Researcher: The target is DNA polymerase III subunit theta from Dickeya: MYNIAEKTEDERNKINVDLAASGVAYRERLNIPVIPKDIEEKQPEYLKTYFRERLEHYRQVSKTLPKADSPEYASMRDDVPPSK

The starting antibody Fv is: VH: QVQLQQSDAELVKPGASVKISCKASGYDFTYFNMHWAKQKPEQGLEWIGYIDPDNGYTKYNEKFKGKATLTADKSSSTAYMQLNSLTSEDSAVYFCKRSIYGHWGQGTTLTVSS VL: DIQMTQSPASLSVSVGETVTITCRASENIKGWLAWYQQKQGKSPQLLVYAASELVDGVPSRFSGSGSGTQYSLKINSLQSEDFGSYYCQHIKRIPTTFGGGTRLEIK

Folding the sequences together gives this model.
Amino acid sequence: MYNIAEKTEDERNKINVDLAASGVAYRERLNIPVIPKDIEEKQPEYLKTYFRERLEHYRQVSKTLPKADSPEYASMRDDVPPSK
Amino acid sequence: QVQLQQSDAELVKPGASVKISCKASGYDFTYFNMHWAKQKPEQGLEWIGYIDPDNGYTKYNEKFKGKATLTADKSSSTAYMQLNSLTSEDSAVYFCKRSIYGHWGQGTTLTVSS
Amino acid sequence: DIQMTQSPASLSVSVGETVTITCRASENIKGWLAWYQQKQGKSPQLLVYAASELVDGVPSRFSGSGSGTQYSLKINSLQSEDFGSYYCQHIKRIPTTFGGGTRLEIK
């Protein structure tokens, strides 16, 4: 019997690693300090290579955003406090 | 591991030009802007400007327009700052830095002496 | 341009004491402020961003606070490795500017 309502532990771990990688890439792009190695060290050992691959993937995706220290974001800093 | 390796200290005469290099490693060079700062001995820090190494766009502090020229070479992952018409006021330690906060290079000391 | 006035310019203290360094901006910078530590002969290192956010790996004895035009860096229970120079920087807009620095020395 196939229980589609539950994800395997491996599938859940990969989803969590994927979210962690995307978080690092977007913090980098938005110039919010992050240490990628510290985040990598929190991942399950067997998924650390997967984390690094996903991080590189999200770094490429985040290139569609302007860099946080570019002119596009200057007017935002006049109106809002920094993200945390 | 992110590293910004700057070129060696320079001793030059007034009126000369110098080109300071900043070689990036451990990350995608085009992913971040490269900023430059000046620190005079016993004094504070000044922001010079930045370059977007992806497209060559530059922004300068007005105080450094005409003094500093920023360039970048994607193929070598190296940013450059050229300083022209040197005077003793240009004697300082110059830093490259990744992004506006950023990881900093080790600094390049420029001494302009008669 | 936004000017940053940092005080004190220097401070002589003993290990174990508590230190407060302040920066005043010439206009409201809405928390767009960073603090750096620079040890002798080294490049600056980021301690605090967004006025109060401690960079991962920085000891919890450091804290940043403030809003508007007035910001502070506090070092509780000073350690021997904390001596050096400290700078604030606003990043509200271009040109970004730094405070004049505070040299923290052993008494």

Modeller: All the structures and binding outcomes we discuss are computed predictions rather than measurements.

Researcher: Numbering each chain sequentially, with H: for heavy, L: for light and no prefix for the target, the first edit is L:Y49→R. This framework tyrosine hydrogen-bonds to R27 and rests against I32 and P33. What happens?

Modeller: The edit is predicted to weaken binding greatly. No reliable pose emerges, but arginine probably cannot replace the ring's fit against those two nonpolar residues.

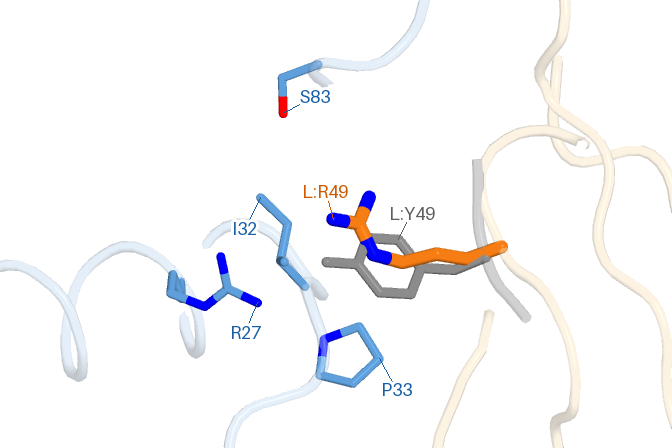
L:Y49→R is shown near R27, I32 and P33, with the old side chain gray, the new one orange and target residues blue. In every panel, a dashed line is a polar contact in that particular model; the text goes by what most predictions agree on, which may be fewer bonds.

Researcher: What about H:Y31→K with H:P53→Y? In CDR-H1, H:Y31 lies against E28, R29, R59 and K63 and hydrogen-bonds with A25, R29 and S62. In CDR-H2, H:P53 only grazes K67.

Modeller: Together they are predicted to weaken binding sharply, leaving the pose uncertain. Lysine beside three positive target residues is a plausible cause, though the bulky new tyrosine may also contribute.

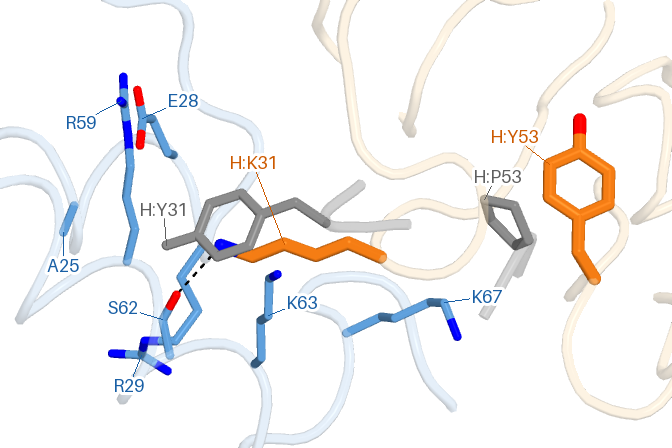
H:Y31→K and H:P53→Y appear with target E28, R29, R59, K63 and K67.

Researcher: L:W32→T changes a CDR-L1 tryptophan that contacts R77, P81 and P82 and hydrogen-bonds to the backbones of R77 and V80. How does it fare?

Modeller: It is predicted to weaken binding. There is no dependable structure to inspect, but threonine is probably too small to cover that proline-rich stretch.

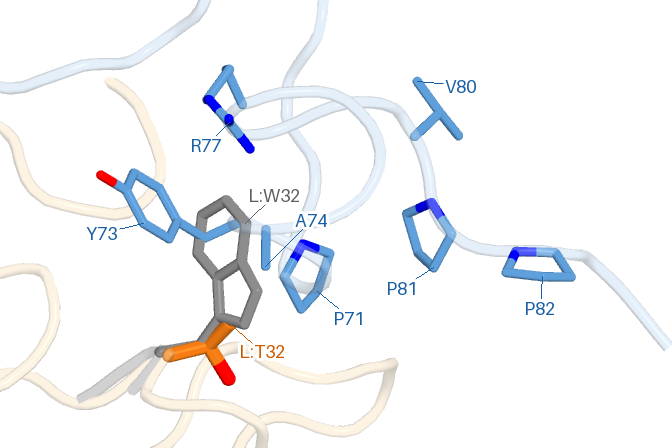
L:W32→T is drawn beside target R77, V80, P81 and P82.

Researcher: The next design combines H:D28→S and H:P53→V. The CDR-H1 aspartate forms a salt bridge with K63, while the proline brushes K67.

Modeller: This pair is predicted to weaken binding severely, and its placement is unresolved. Serine cannot supply the charge, and replacing proline may loosen CDR-H2. Either could be responsible.

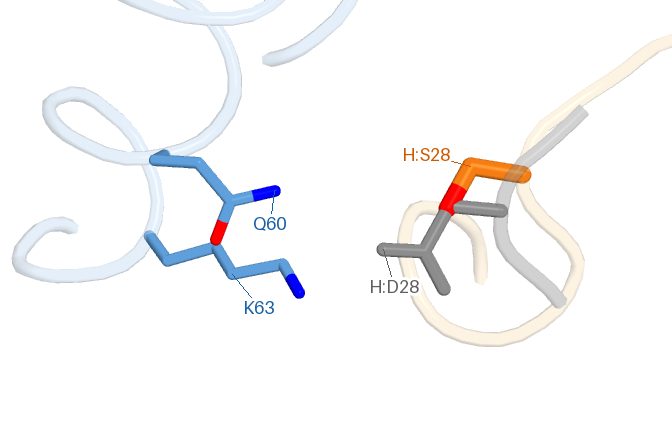
H:D28→S is shown with target Q60 and K63.

Researcher: Suppose that same partner of K63 changes by H:D28→L, alongside L:S52→K in CDR-L2, where serine just reaches K84.

Modeller: That is also predicted to weaken binding greatly, with no trustworthy pose. Both designs remove the salt bridge, which suggests it matters, although here a lysine near K84 could add repulsion.

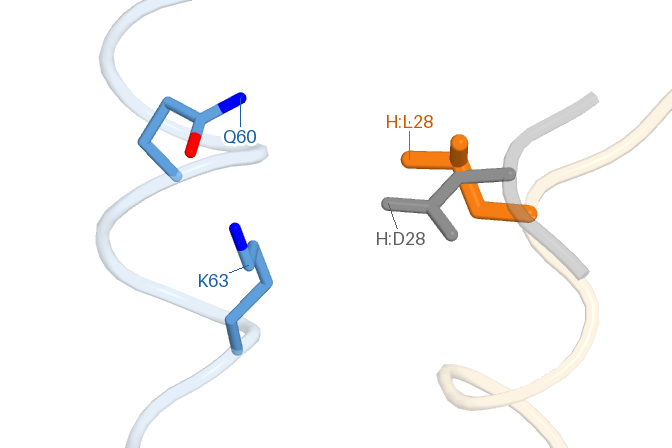
H:D28→L appears beside target Q60 and K63.

Researcher: How about H:N33→D with H:I100→N? H:N33 in CDR-H1 hydrogen-bonds to K67 and D69. H:I100 in CDR-H3 touches D69 and bonds to it through its own backbone.

Modeller: The combination is predicted to weaken binding by a wide margin. The new contacts are uncertain. A negative charge beside D69 may be costly, but its effect cannot be separated from losing the isoleucine.

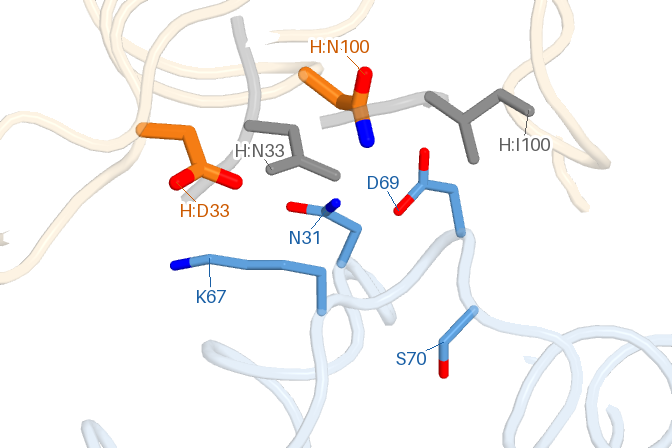
H:N33→D and H:I100→N are drawn with target N31, K67 and D69.

Researcher: H:F32→Y adds a hydroxyl to a CDR-H1 ring that sits against E28. What follows?

Modeller: It is predicted to strengthen binding and becomes the baseline, the design that subsequent edits build on. Tyrosine still sits against E28, so the contacts do not explain the gain. Its hydroxyl may suit the polar surroundings.

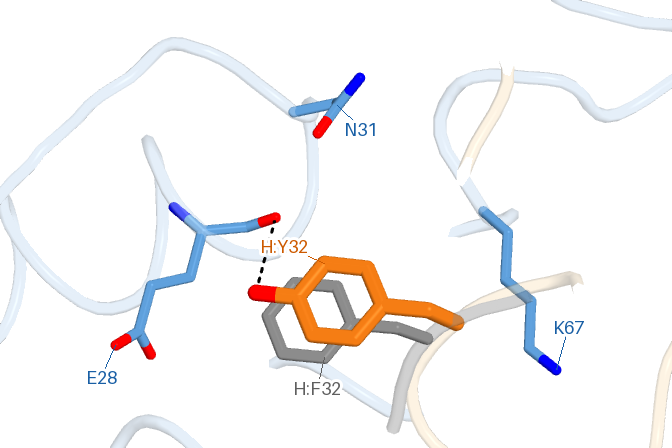
H:F32→Y is shown among target E28, N31 and K67.

Researcher: And L:Y49→E, at the tyrosine that meets R27, I32 and P33?

Modeller: Glutamate is predicted to weaken binding greatly, and no convincing pose results. Its charge could complement R27, yet both positive and negative replacements fare poorly. That points to the tyrosine's shape and packing as the likely requirement.

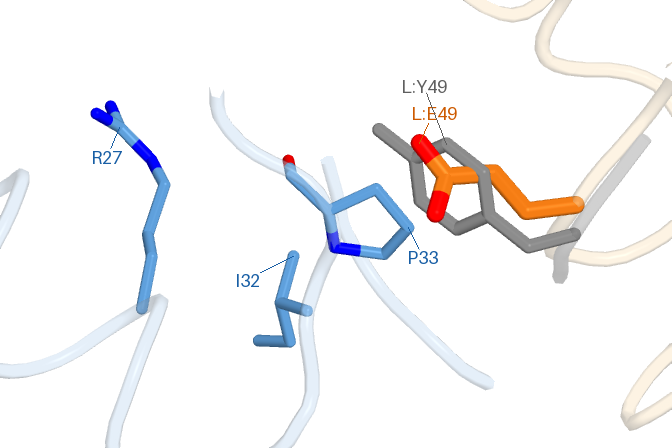
L:Y49→E appears with target R27, I32 and P33.

Researcher: Next come H:H35→T and L:I94→L. The CDR-H1 histidine touches and hydrogen-bonds to D69, while the CDR-L3 isoleucine has no consistent target contact.

Modeller: These are predicted to strengthen binding, so both enter the baseline. Each new residue only skims D69. However, H:Y50 now lies against D69, and H:I100 gains contact with A68 while switching its backbone hydrogen bond from D69 to N31. That rearrangement may help, but neither edit can take the credit alone.

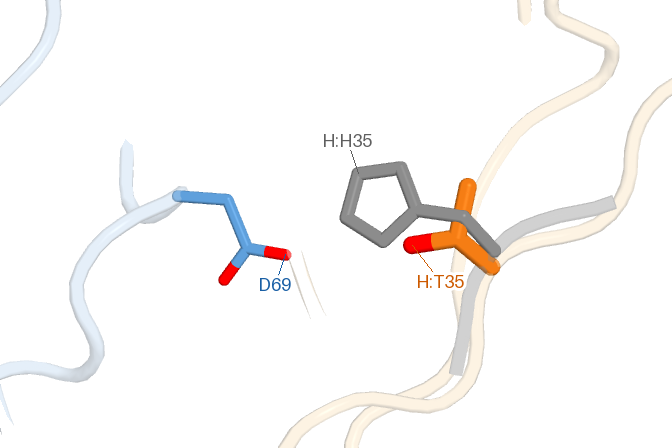
H:H35→T is drawn next to target D69.

Researcher: What of H:Y31→M with H:N33→S? In this baseline the tyrosine contacts E28, R29, S62 and K63, and the asparagine contacts K67 and D69.

Modeller: They are predicted to weaken binding substantially. Serine keeps a hydrogen bond to D69, but methionine retains only K63, and the H:D28 salt bridge disappears. Losing the ring may unsettle CDR-H1, though the serine could share the blame.

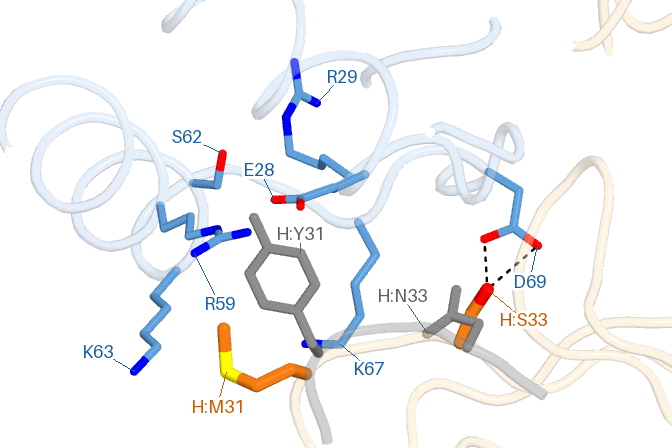
H:Y31→M and H:N33→S are shown with target E28, R29, K63, K67 and D69.

Researcher: H:S99→I enlarges a CDR-H3 residue lying against target N31. What does that do?

Modeller: It is predicted to weaken binding greatly. Isoleucine still touches N31, and H:N33 gains a hydrogen bond to K67, but H:I100 loses A68 and L:W32 loses V80. A bulky, nonpolar branch probably fits this polar spot poorly.

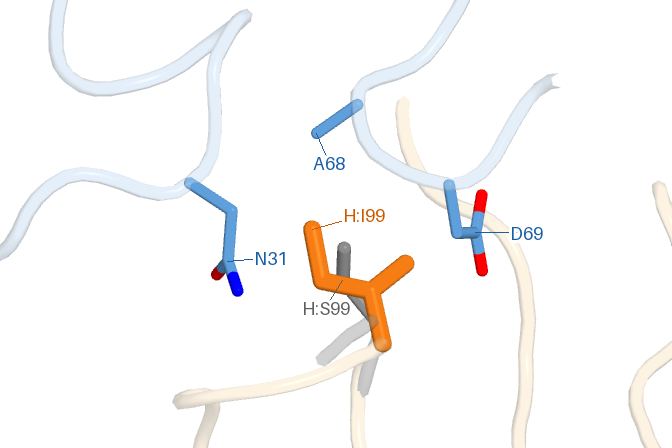
H:S99→I appears among target N31, A68 and D69.

Researcher: And H:S99→T, which keeps a hydroxyl at that contact with N31?

Modeller: Threonine is predicted to weaken binding too, though less than isoleucine. The contacts are unchanged and offer no explanation. The trend suggests there is little room for a branched side chain.

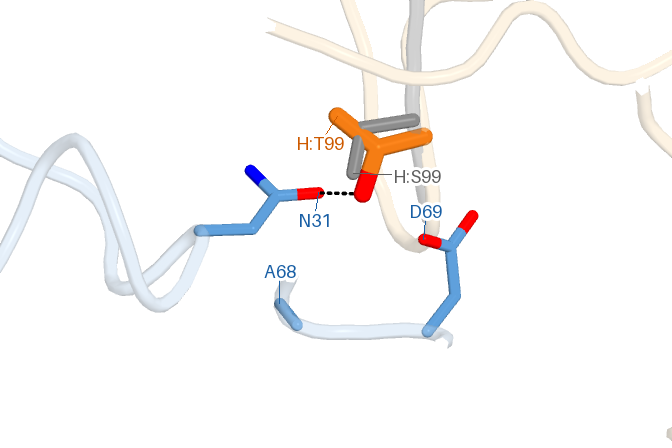
H:S99→T is drawn with target N31, A68 and D69.

Researcher: Consider L:W32→F. The tryptophan currently covers R77, V80, P81 and P82, with hydrogen bonds to the backbones of the first two.

Modeller: Predicted binding is about the same, so the baseline stays. Phenylalanine covers the same residues without those bonds. Elsewhere, H:Y31 and H:S99 gain hydrogen bonds, while L:K92 and L:R93 lose contacts with D78. Set beside the threonine result at L:W32, this suggests that the aromatic surface matters most.

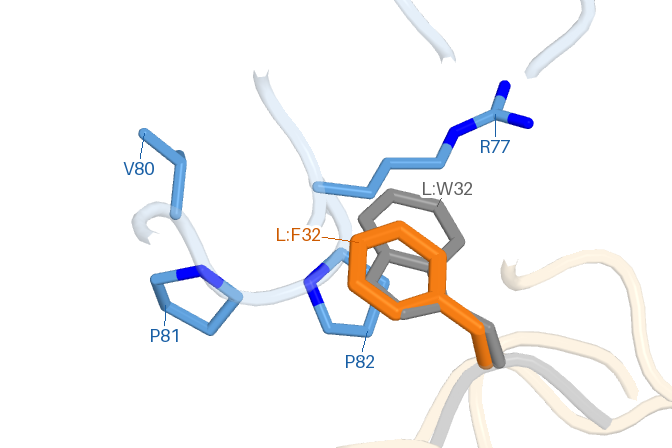
L:W32→F is shown against target R77, V80, P81 and P82.

Researcher: Another design pairs H:Y50→W with L:E53→N. The CDR-H2 tyrosine touches D69 and bonds to its backbone, and the CDR-L2 glutamate rests against K84.

Modeller: It is predicted to leave binding largely unchanged and is not kept. Tryptophan preserves the D69 contacts and reaches P71, while asparagine only brushes S83 and K84. Gains and losses may cancel, or both may be minor.

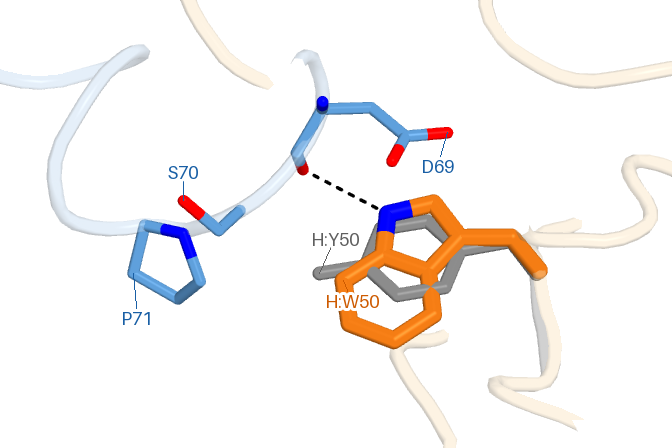
H:Y50→W appears beside target D69, S70 and P71.

Researcher: L:E53→Q and L:D56→G remove two negative charges from CDR-L2. The first residue touches K84, and the second sits near the similarly charged D38. Any effect?

Modeller: Predicted binding hardly moves, and the baseline stands. Glutamine maintains the K84 contact, and glycine grazes I35. Neither charge seems essential, and relieving the possible repulsion brings no evident benefit in this pairing.

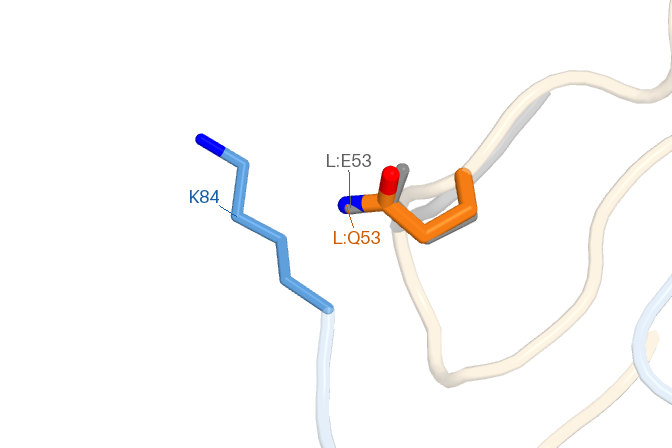
L:E53→Q is drawn with target K84.

Researcher: What about L:R93→N in CDR-L3, where arginine forms a salt bridge with D78?

Modeller: Binding is predicted to stay much the same, so arginine remains. Asparagine scarcely reaches D78, and L:K92 stops resting against R77. This salt bridge apparently contributes little, perhaps because water competes well for the charges.

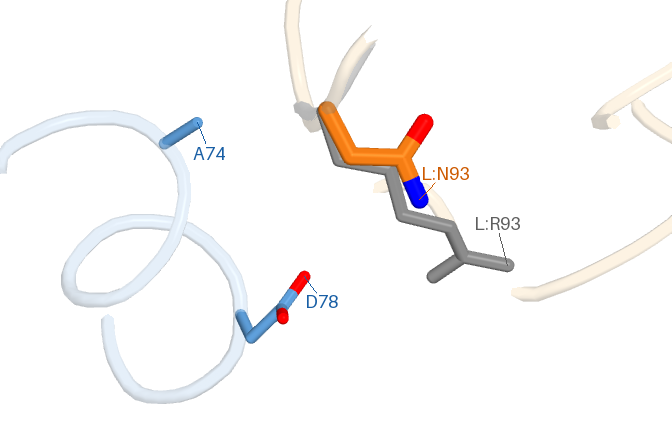
L:R93→N is shown near target A74 and D78.

Researcher: Now take H:Y31→F with H:T35→H, restoring the original histidine. The tyrosine lies against E28, R29 and K63 and hydrogen-bonds to S62, while the threonine skims D69.

Modeller: This design is predicted to strengthen binding and becomes the baseline. Phenylalanine gives up the S62 bond but keeps the packing and its backbone bond to R29, and adds R59. Histidine bonds to D69 again. K67 gains a hydrogen bond from H:N33 and a salt bridge with H:D54, although H:Y50 lets go of D69. Ring packing and the richer polar network may both help, but the edits are not tested separately.

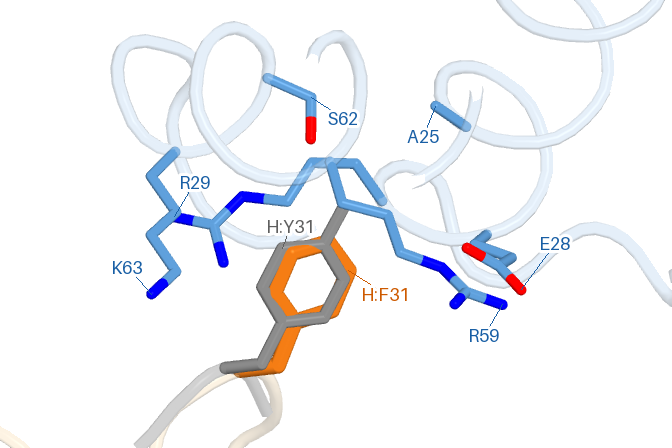
H:Y31→F appears among target E28, R29, R59, S62 and K63.

Researcher: How do H:F31→T and H:S99→G compare? The ring contacts E28, R29, R59 and K63, and the serine now hydrogen-bonds to N31 and D69.

Modeller: They are predicted to weaken binding greatly. Threonine merely brushes K67, and glycine hardly reaches N31 or D69. H:D28 loses its salt bridge, and H:Y32 loses E28. Shrinking both residues probably removes support from the heavy-chain loops, with each edit's share unknown.

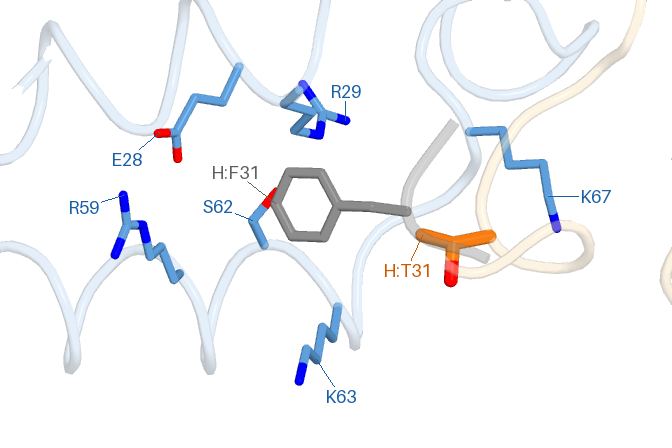
H:F31→T is drawn with target E28, R29, R59, K63 and K67.

Researcher: Which design comes out best overall?

Modeller: The one carrying H:Y31→F, H:F32→Y and L:I94→L, with H:H35 back as it began. Together these edits are predicted to strengthen binding greatly over the start, and the interface is modelled with confidence.

Its sequence is: VH: QVQLQQSDAELVKPGASVKISCKASGYDFTFYNMHWAKQKPEQGLEWIGYIDPDNGYTKYNEKFKGKATLTADKSSSTAYMQLNSLTSEDSAVYFCKRSIYGHWGQGTTLTVSS VL: DIQMTQSPASLSVSVGETVTITCRASENIKGWLAWYQQKQGKSPQLLVYAASELVDGVPSRFSGSGSGTQYSLKINSLQSEDFGSYYCQHIKRLPTTFGGGTRLEIK

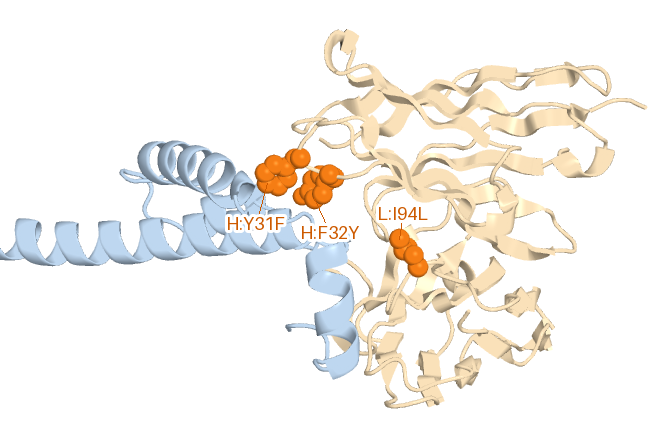
The whole final complex shows the target in pale blue and the binder in pale orange, with side chains that differ from the start as orange spheres.

Researcher: So what does this target want from a binder?

Modeller: The predictions favor aromatic rings on three patches. H:F31 lies against E28, R29, R59 and K63, with H:Y32 beside it on E28. L:Y49 covers I32 and P33 while bonding to R27. L:W32 covers R77, P81 and P82, where phenylalanine serves about equally well.

Around those rings, they favor matched polar groups: H:D28 opposite K63, H:D52 and H:D54 opposite K67, H:N33 and H:H35 at D69, and a small H:S99 between N31 and D69. Several of these preferences rest only on contacts or paired edits. The charges at L:E53, L:D56 and L:R93 appear more dispensable.

They argue against trading the key rings for small, flexible or charged side chains, and against branching at H:S99. More tentatively, they disfavor removing the acid facing K63, placing one at H:N33 beside D69, or replacing H:P53.